Mutations in a minibinder modelled against an actinomycete HTTM-like protein

The target was an HTTM-like domain-containing protein from Actinomycetes, possibly one domain of a longer chain. Its binding site was a largely helical surface of nonpolar side chains interspersed with polar and charged ones.

Target sequence: MAGNEDVPVDKALKRVEQISSLGLVLASLEFLTQPQVFTDTGLLSWQVERSRHKWTAGKAGDLLDYLFKPPGIYLIYQLRLAAAVALVNPYSSKKVRDVAVAYIAATNYLLHFRIRYGTDGTEHMSLLTYATLTASRIFANDEKAKEACAWFLAGQTNLSYFAAGLSKLVGAPWRNGMAMPGIFRTTVYGDKRVYELLKSRPRLARAAGWGVVASELAMPLMMAAPKLPAWAMLGMGGGFHVGNAVFMGLNRFVYSFVGTYPAVVHVAKHMSANDVARLADFFRKLRRG

Starting binder, 63 residues: MKKKKKKRRLKIAKFFIKLLKFMKIHIKIFSGYDSPEAIIKLKFLEGIEKELEEEMEEEEEKQ

The two are predicted to dock like this:
């Protein structure tokens, strides 16, 4: 987004683009430094994933072999890395940025069919972010459309936190402290030092579980107080995700969610009394149904 | 001017409705709709989609 930076929504969307793309730099490097995962014997083997899609049995699947097997898949990620770097760079031209956003949006959709194993919230948010950034370019001369883009990103970010927090709140393992030790025991999120600490300290484990639940539920509420909670939200959200990245190896969560925070801050600063009333009415309707 | 603004609002609403439908499919395929988190997200997205559809129908009826 190479729009007029004096327009608040253009500034917010450009910052979303830059921060989110920093996450894609890291994600692309992660895959490019472990190319064996894409081979026929790797965890992300296309042979396995292709067998899940019956429509790929014919010539369409044979064509996709060129894209999704080595070396094609490496080229896709190399180009995604280059595009992401261009978007992080504030001095890239408008044409370069437009091409980079389009490429990332298109390959986000394409890779939707390539990487089905272990889908997480970061891939969901990245898909939404770059689809929305593309929409902001299609409607570039329409400030209301760009505001809708910012509102959509802010809404999706807060929905993600609220859903995660509420789902944990209704789960007994999160309330009784069993969830946190269990998570750190797993191969995916495991950290032996943290697991042993939490196993030996059940009150600490319960406090950590409630801390996660409270943090995720508090994030949407902080949008309602736009002056103070915007900066507190950035600190709390950033701290929460940094902690996740350090102890659970979830680096992608940092940039996919924090990348939308400029849109969240923009919406919080510009929320009118009418907007608040419409949100309250929407939640009233949703609760009754 | 009024018709041009209405046409633009319709295009924007249609884009977001399509994106919401894609999001629901994505959640069902990759998260499953048995998880509590997926159930909550789907309910919210359906609520948002319904509100947008109602706004579009109201705008079309004013023609």
């Amino acid at each position: 987004m190479a729009g007029n930076e004096d327009v608040p929504v253009d500034k917010a969307l450009k910052r979303v683009e830059q921060i989110s793309s920093l996450g894609l730099v890291l994600a692309s490097l992660e895959f490019l430094t472990q190319p064996q995962v894409f081979t026929d014997t790797g965890l992300l083997s296309w042979q396995v994933e292709r067998s899940r899609h019956k429509w790929t049995a014919g010539k369409a699947g044979d064509l996709l072999d060129y894209l999704f097997k080595p070396p094609g898949i490496y080229l896709i990620y190399q180009l995604r890395l280059a595009a992401a770097v261009a978007l992080v760079n504030p001095y890239s031209s408008k044409k370069v940025r437009d091409v980079a956003v389009a490429y990332i949006a298109a390959t986000n959709y394409l890779l939707h069919f390539r990487i089905r194993y272990g889908t997480d919230g970061t891939e969901h948010m990245s898909l939404l972010t770059y689809a929305t950034l593309t929409a902001s370019r299609i409607f570039a001369n329409d400030e209301k459309a760009k505001e809708a883009c910012a509102w959509f990103l802010a809404g999706q970010t807060n929905l993600s936190y609220f859903a995660a927090g509420l789902s944990k709140l209704v789960g007994a393992p999160w309330r009784n402290g069993m969830a946190m030790p269990g998570i750190f025991r797993t191969t995916v999120y495991g950290d032996k030092r943290v697991y042993e600490l939490l196993k030996s300290r059940p009150r600490l484990a319960r406090a950590a579980g409630w801390g996660v639940v409270a943090s995720e539920l508090a994030m949407p509420l902080m949008m309602a107080a736009p002056k103070l909670p915007a900066w507190a939200m950035l600190g709390m959200g950033g701290g929460f995700h940094v902690g996740n990245a350090v102890f659970m190896g979830l680096n992608r969560f940092v940039y996919s969610f924090v990348g939308t925070y400029p849109a969240v801050v923009h919406v919080a600063k510009h929320m009118s009394a009418n907007d608040v009333a419409r949100l309250a009415d929407f939640f009233r309707k949703l609760r009754r149904g | 001017m009024k018709k041009k603004k209405k046409k633009r609002r319709l295009k924007i609403a249609k884009f977001f409705i399509k994106l919401l439908k894609f999001m629901k499919i994505h959640i069902k395929i990759f998260s499953g709709y048995d998880s509590p988190e997926a159930i909550i997200k789907l309910k919210f997205l359906e609520g948002i989609e319904k509100e947008l559809e109602e706004e579009m129908e109201e705008e079309e009826e004013k023609q």

The binder's first helix lay against target residues including His124, Leu128 and Phe152, and its second, beyond a loop, against Leu159, Ala163 and Phe282. All mutations were in the binder, and every residue numbered above 100 belongs to the target. The structures and outcomes described here are computed predictions, not verified by measurement.

The predicted effect of p.Phe30Trp with p.Phe44His on binding was detrimental, and the starting design was kept. Loop residue Phe30 had rested on target His112 and Arg116, while Phe44, in the second helix, had sat among Leu159, Phe162, Phe282, Phe283 and Leu286. Polar histidine may suit that oily pocket poorly, but the mutant could not be placed reliably, and neither mutation could be singled out.

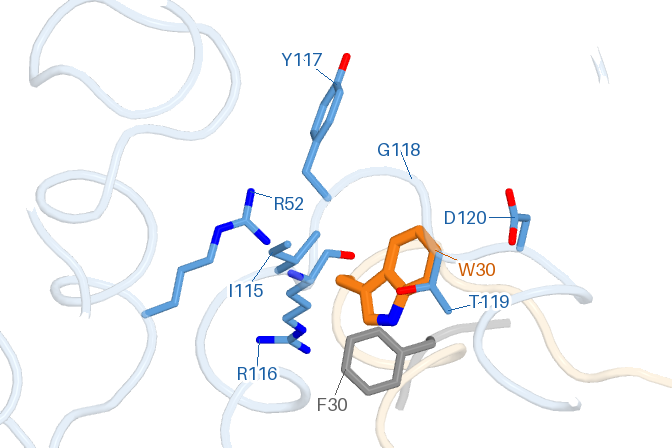
Position 30 in p.Phe30Trp, overlaid on the earlier pose near Arg116, Thr119 and Asp120, with the old side chain gray, the new one orange and target residues blue. In every panel, a dashed line is a polar contact in that particular model; some don't hold up in repeat predictions, and the text doesn't count them.

Owing to p.Pro36Val, the modelled complex neither strengthened nor weakened appreciably, and the starting design remained the best so far. Early in the second helix, valine kept proline's contact with target Ser167 and reached Val170. Binder Phe30 gained Phe113 while Ile40 lost Ser167, so the small shifts may have cancelled out.

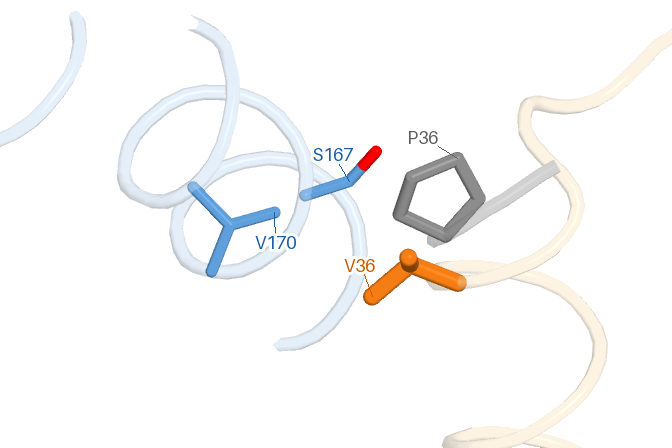
The p.Pro36Val site beside target Ser167 and Val170.

The mutant combining p.Lys5Glu and p.Phe30Gly was classified as affinity-enhancing in the model and became the best design so far. In the first helix, Lys5 had lacked a steady partner, whereas Glu5 grazed target Lys144, an opposite charge. Gly30 gave up the ring's packing and only brushed Arg116, but binder Ile29 now met His112, and Leu19 met Ala131. Better charge matching or a more flexible loop could have been responsible.

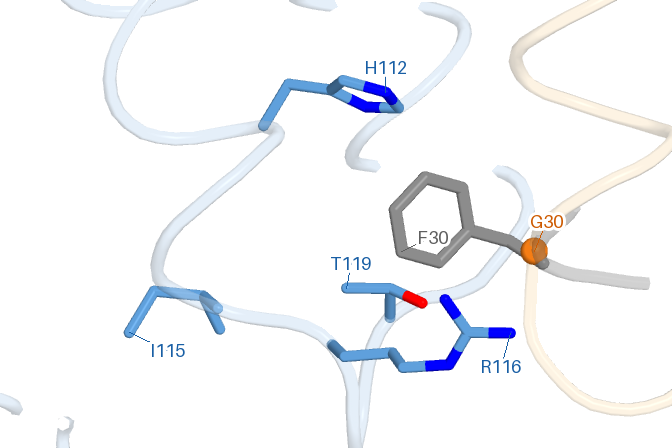
The p.Phe30Gly site near target His112 and Arg116.

Predicted affinity after p.Ile29Asn and p.Lys41Tyr stood below that of the best design so far. Ile29, ending the first helix, had leaned on target His112 and hydrogen-bonded through its backbone to Arg116. Lys41, in the second helix, had lain against Ser160 and Ala163. Lost nonpolar packing or crowding by tyrosine was plausible, though the mutant's position was too uncertain to tell.

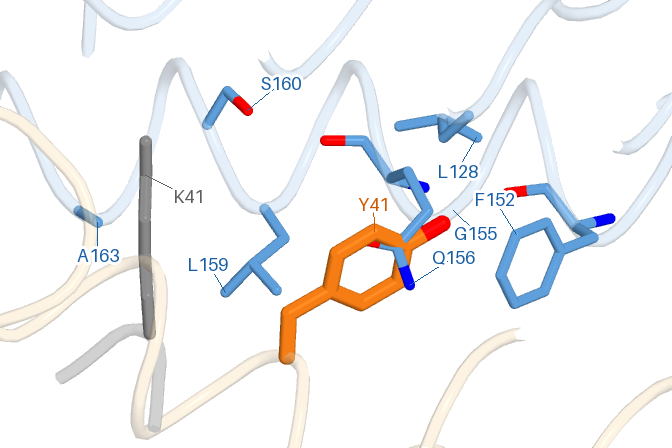
The p.Lys41Tyr side chain overlaid on the earlier pose, near target Leu159, Ser160 and Ala163.

In silico, the affinity of the p.Lys11Phe and p.Ile12Arg mutant declined relative to the best design so far. Both first-helix positions kept their contact with target Phe139, and Arg12 retained Ala145 while adding a salt bridge to Asp142. Further along, binder Phe15 gained Ile138, and Phe16 traded Ala148 and Phe152 for Ala135 and Phe139. Leu19 also left Phe152. Losing the packing around that ring may have outweighed the new charge pair.

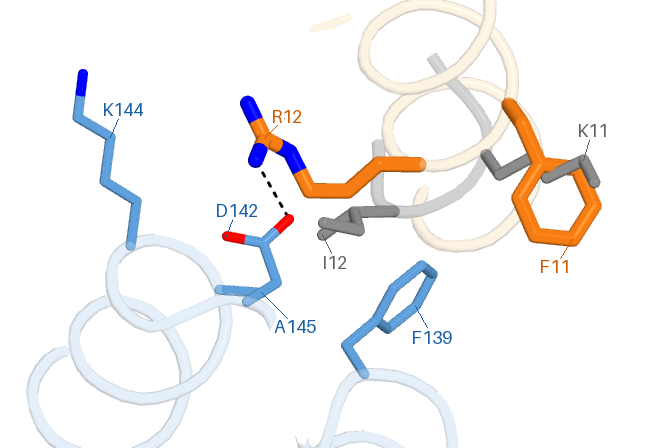
The p.Lys11Phe and p.Ile12Arg sites beside target Phe139, Asp142 and Ala145.

For p.Arg8His, the computed verdict was that binding worsened, so it was not retained. Arg8, in the first helix, had formed a salt bridge with target Asp142. Histidine, shorter and usually uncharged, still touched Asp142 and hydrogen-bonded to it. The ring may have fitted less well there, although the contacts alone did not establish the cause.

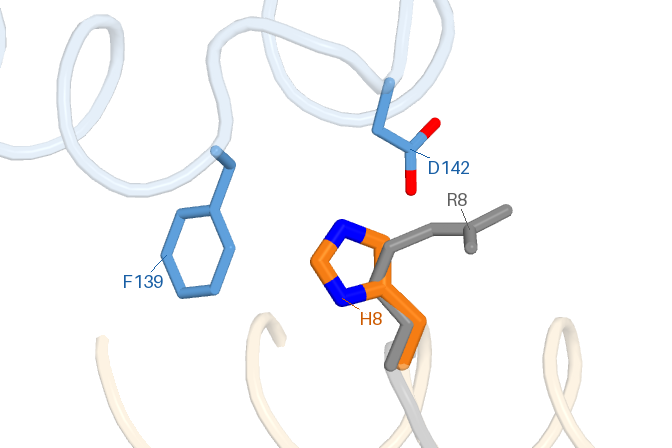
The p.Arg8His site beside target Phe139 and Asp142.

The effect of p.Ile27Ser with p.Phe44Met on predicted binding was strongly detrimental, and both were dropped. Ile27, in the first helix, had covered target His124, and Phe44 had filled the pocket lined by Leu159 and Phe282. Serine offers little nonpolar surface, and methionine is more flexible than a ring. Either could have loosened the fit, but no dependable arrangement emerged to show how.

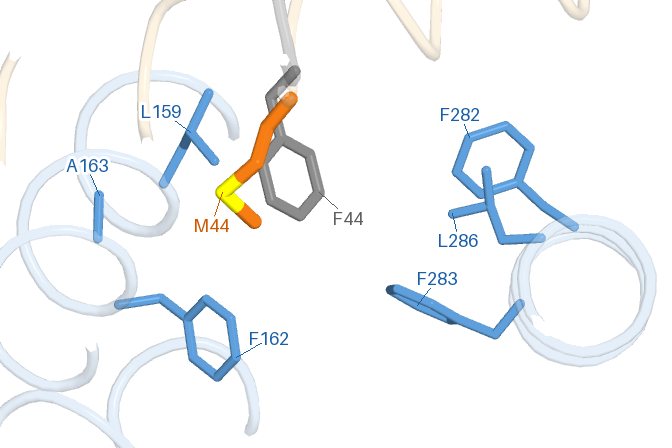
The p.Phe44Met site among target Leu159, Phe162, Phe282, Phe283 and Leu286.

Owing to p.Lys41Pro and p.Glu54Arg, the complex was predicted to weaken, and neither was kept. In the second helix, Lys41 had contacted target Ser160 and Ala163, and Glu54 had paired with Lys285. Proline tends to break helices, and arginine would face a like charge. Both were plausible liabilities, although the model did not settle on a binding geometry.

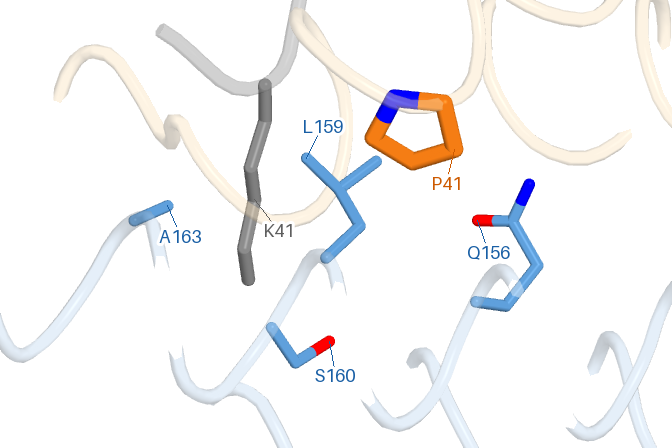
The p.Lys41Pro side chain overlaid on the earlier pose, near target Ser160 and Ala163.

The mutant carrying p.Tyr33Ser and p.Phe44Leu was classified as roughly affinity-neutral by prediction and was not adopted. Loop position 33 had no lasting target contact either way. Leu44 kept Leu159 and Leu286 and added Ala163, but lost the pocket's phenylalanines. Binder Glu37 moved from Ala163 to Ser167, Lys41 released Ser160 and Ala163, Ile48 reached Leu159, and Leu19 reached Leu128. This repacking may have compensated for the smaller side chain.

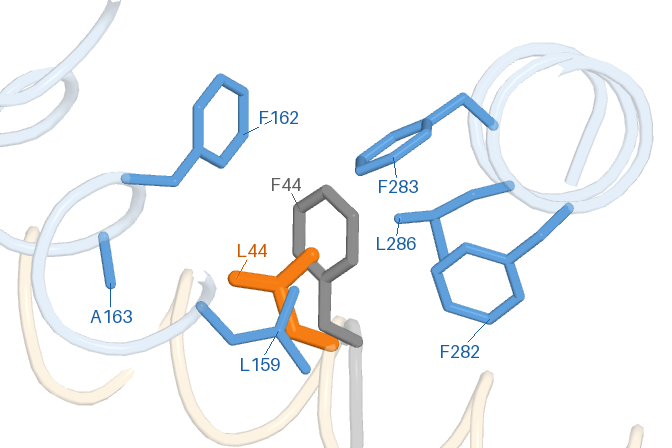
The p.Phe44Leu site near target Leu159, Ala163 and Leu286.

Computed affinity after p.Leu19Phe and p.Phe44Val fell below that of the best design so far. Leu19, midway along the first helix, had fitted against target Ala131 and Phe152, where phenylalanine might be too bulky. Valine, shorter than the leucine just tolerated, might underfill the pocket at position 44. With the binding mode unresolved, both explanations remained conjecture.

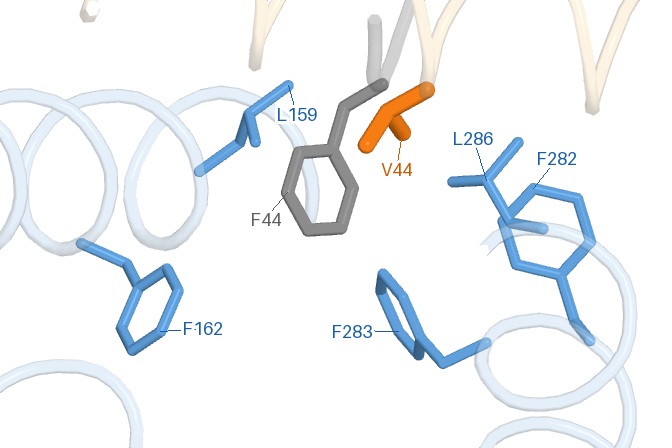
The p.Phe44Val site among target Leu159, Phe162, Phe282 and Leu286.

In silico, the mutant with p.Arg8His and p.Ile40Thr lost affinity relative to the best design so far, and its placement was uncertain. Arg8 had paired with target Asp142, and Ile40, in the second helix, with nonpolar Ala163 and Leu166. Histidine had already been unfavorable alone, so any added cost from the smaller, more polar threonine was unclear.

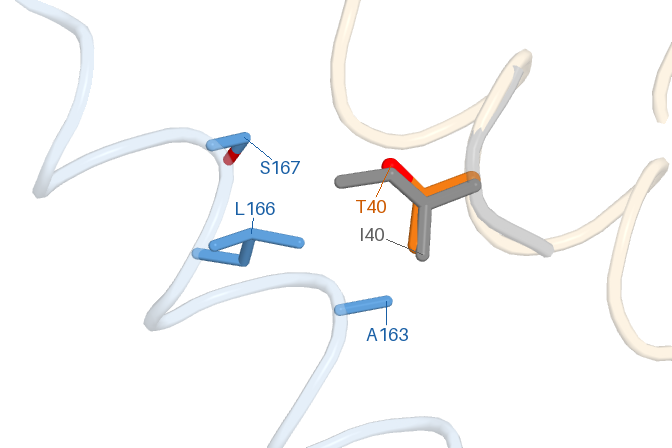
The p.Ile40Thr site near target Ala163, Leu166 and Ser167.

For p.Leu19Phe with p.Phe22Tyr, the modelled verdict was that binding worsened, and both were discarded. In the first helix, Leu19 had touched target Ala131 and Phe152, and Phe22 had nestled against Tyr109, His112 and Leu127. No trustworthy complex was obtained. A second setback involving Phe19 was consistent with crowding, but burying tyrosine's hydroxyl could also have been costly.

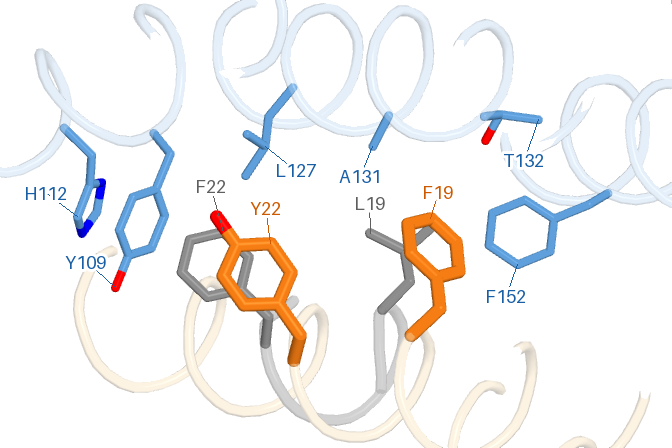
The p.Leu19Phe and p.Phe22Tyr sites near target Tyr109, Leu127, Ala131 and Phe152.

The expected effect of p.Gly30Gln on binding was about neutral, and glycine stayed. Where Gly30 had skimmed target Arg116, glutamine lay against Asp120, while binder Ile29 lost His112 and Lys41 lost Ser160. This suggested that the loop did not depend on glycine's flexibility.

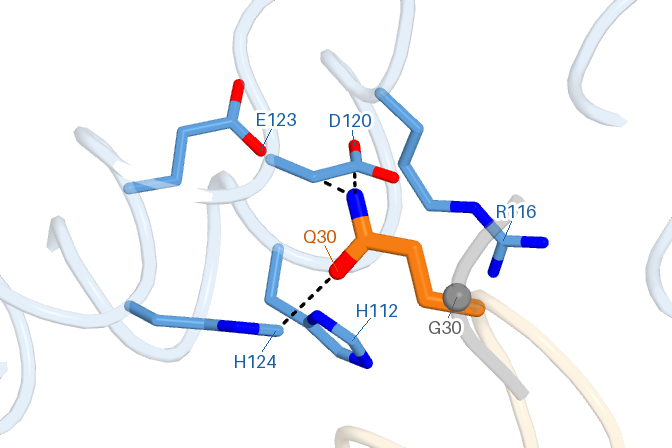
The p.Gly30Gln site near target Arg116 and Asp120.

Owing to p.Arg8Asn and p.Tyr33Lys, the modelled complex strengthened, making this the best design so far. Asn8 replaced the salt bridge to target Asp142 with a hydrogen bond and also touched Phe139. Lys33, like tyrosine, found no steady partner. Binder Phe15 gained Ala131 and Leu19 gained Leu128, while Lys41 lost Ser160 and Phe44 lost Phe282. The salt bridge thus appeared dispensable, and compact asparagine may have seated the helix better than histidine, though the loop mutation could also have contributed.

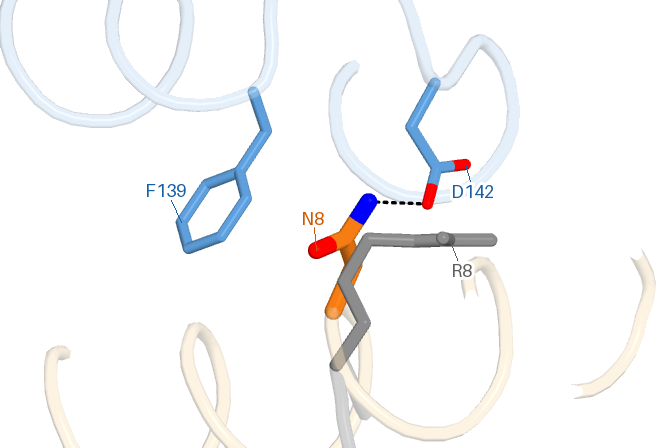
The p.Arg8Asn site beside target Phe139 and Asp142.

The p.Met23Gln mutant was classified as strongly affinity-enhancing in the model and was carried forward. Met23, in the first helix, had lain against target His124, Leu127 and Leu128. Glutamine gave up Leu127, kept the other two, and hydrogen-bonded to both His124 and Gln156, while binder Phe44 regained Phe282. Similar to methionine in length, it probably preserved packing while satisfying polar groups within a mostly nonpolar surface.

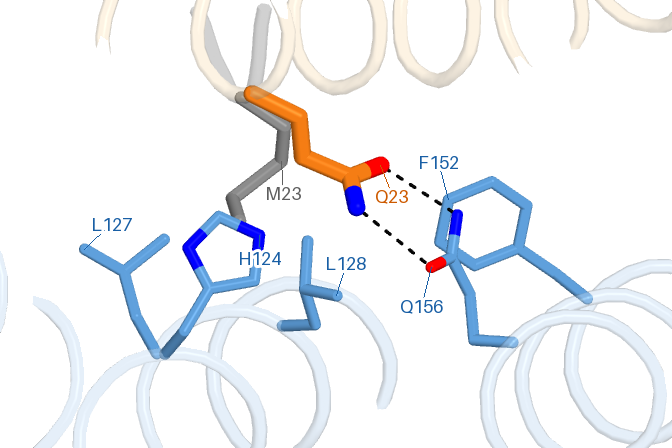
The p.Met23Gln site among target His124, Leu128 and Gln156.

This mutant was the best overall, combining p.Lys5Glu, p.Arg8Asn, p.Met23Gln, p.Phe30Gly and p.Tyr33Lys. Its interface was modelled with confidence, and its predicted binding far exceeded that of the starting design.

Final binder: MKKKEKKNRLKIAKFFIKLLKFQKIHIKIGSGKDSPEAIIKLKFLEGIEKELEEEMEEEEEKQ

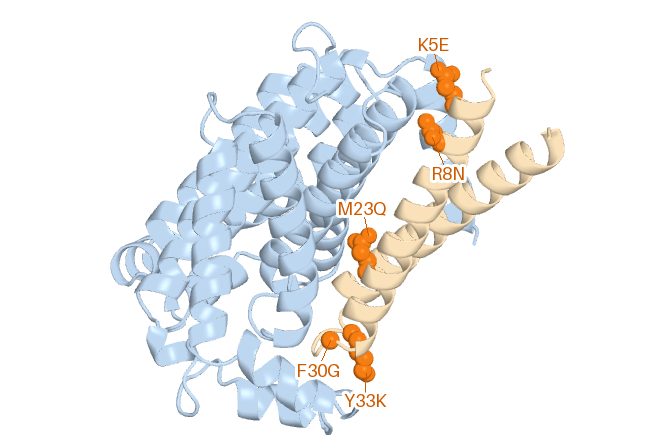
The final complex, with the target pale blue, the binder pale orange and side chains differing from the start shown as orange spheres.

The predictions favored two helices with extensive nonpolar packing and well-placed polar partners. On the first, binder Phe16, Leu19 and Leu20 covered target Phe152, and Phe22 met Tyr109, His112 and Leu127. The clearest gain came from an amide at position 23 bridging His124 and Gln156. At position 8, asparagine or arginine facing Asp142 was preferred to histidine. On the second helix, Ile40 covered Ala163 and Leu166, position 44 suited phenylalanine or leucine, and Glu51 and Glu55 paired with Lys285 and Arg278. Positions 30, 33 and 36 were more permissive.

The predictions argued against pulling the first helix off Phe152, enlarging Leu19, making Ile27, Ile29 or Ile40 polar, putting histidine, methionine or valine at position 44, placing proline within the second helix, and setting a positive charge opposite Lys285. These cautions were tentative, because each came from mutations made in pairs.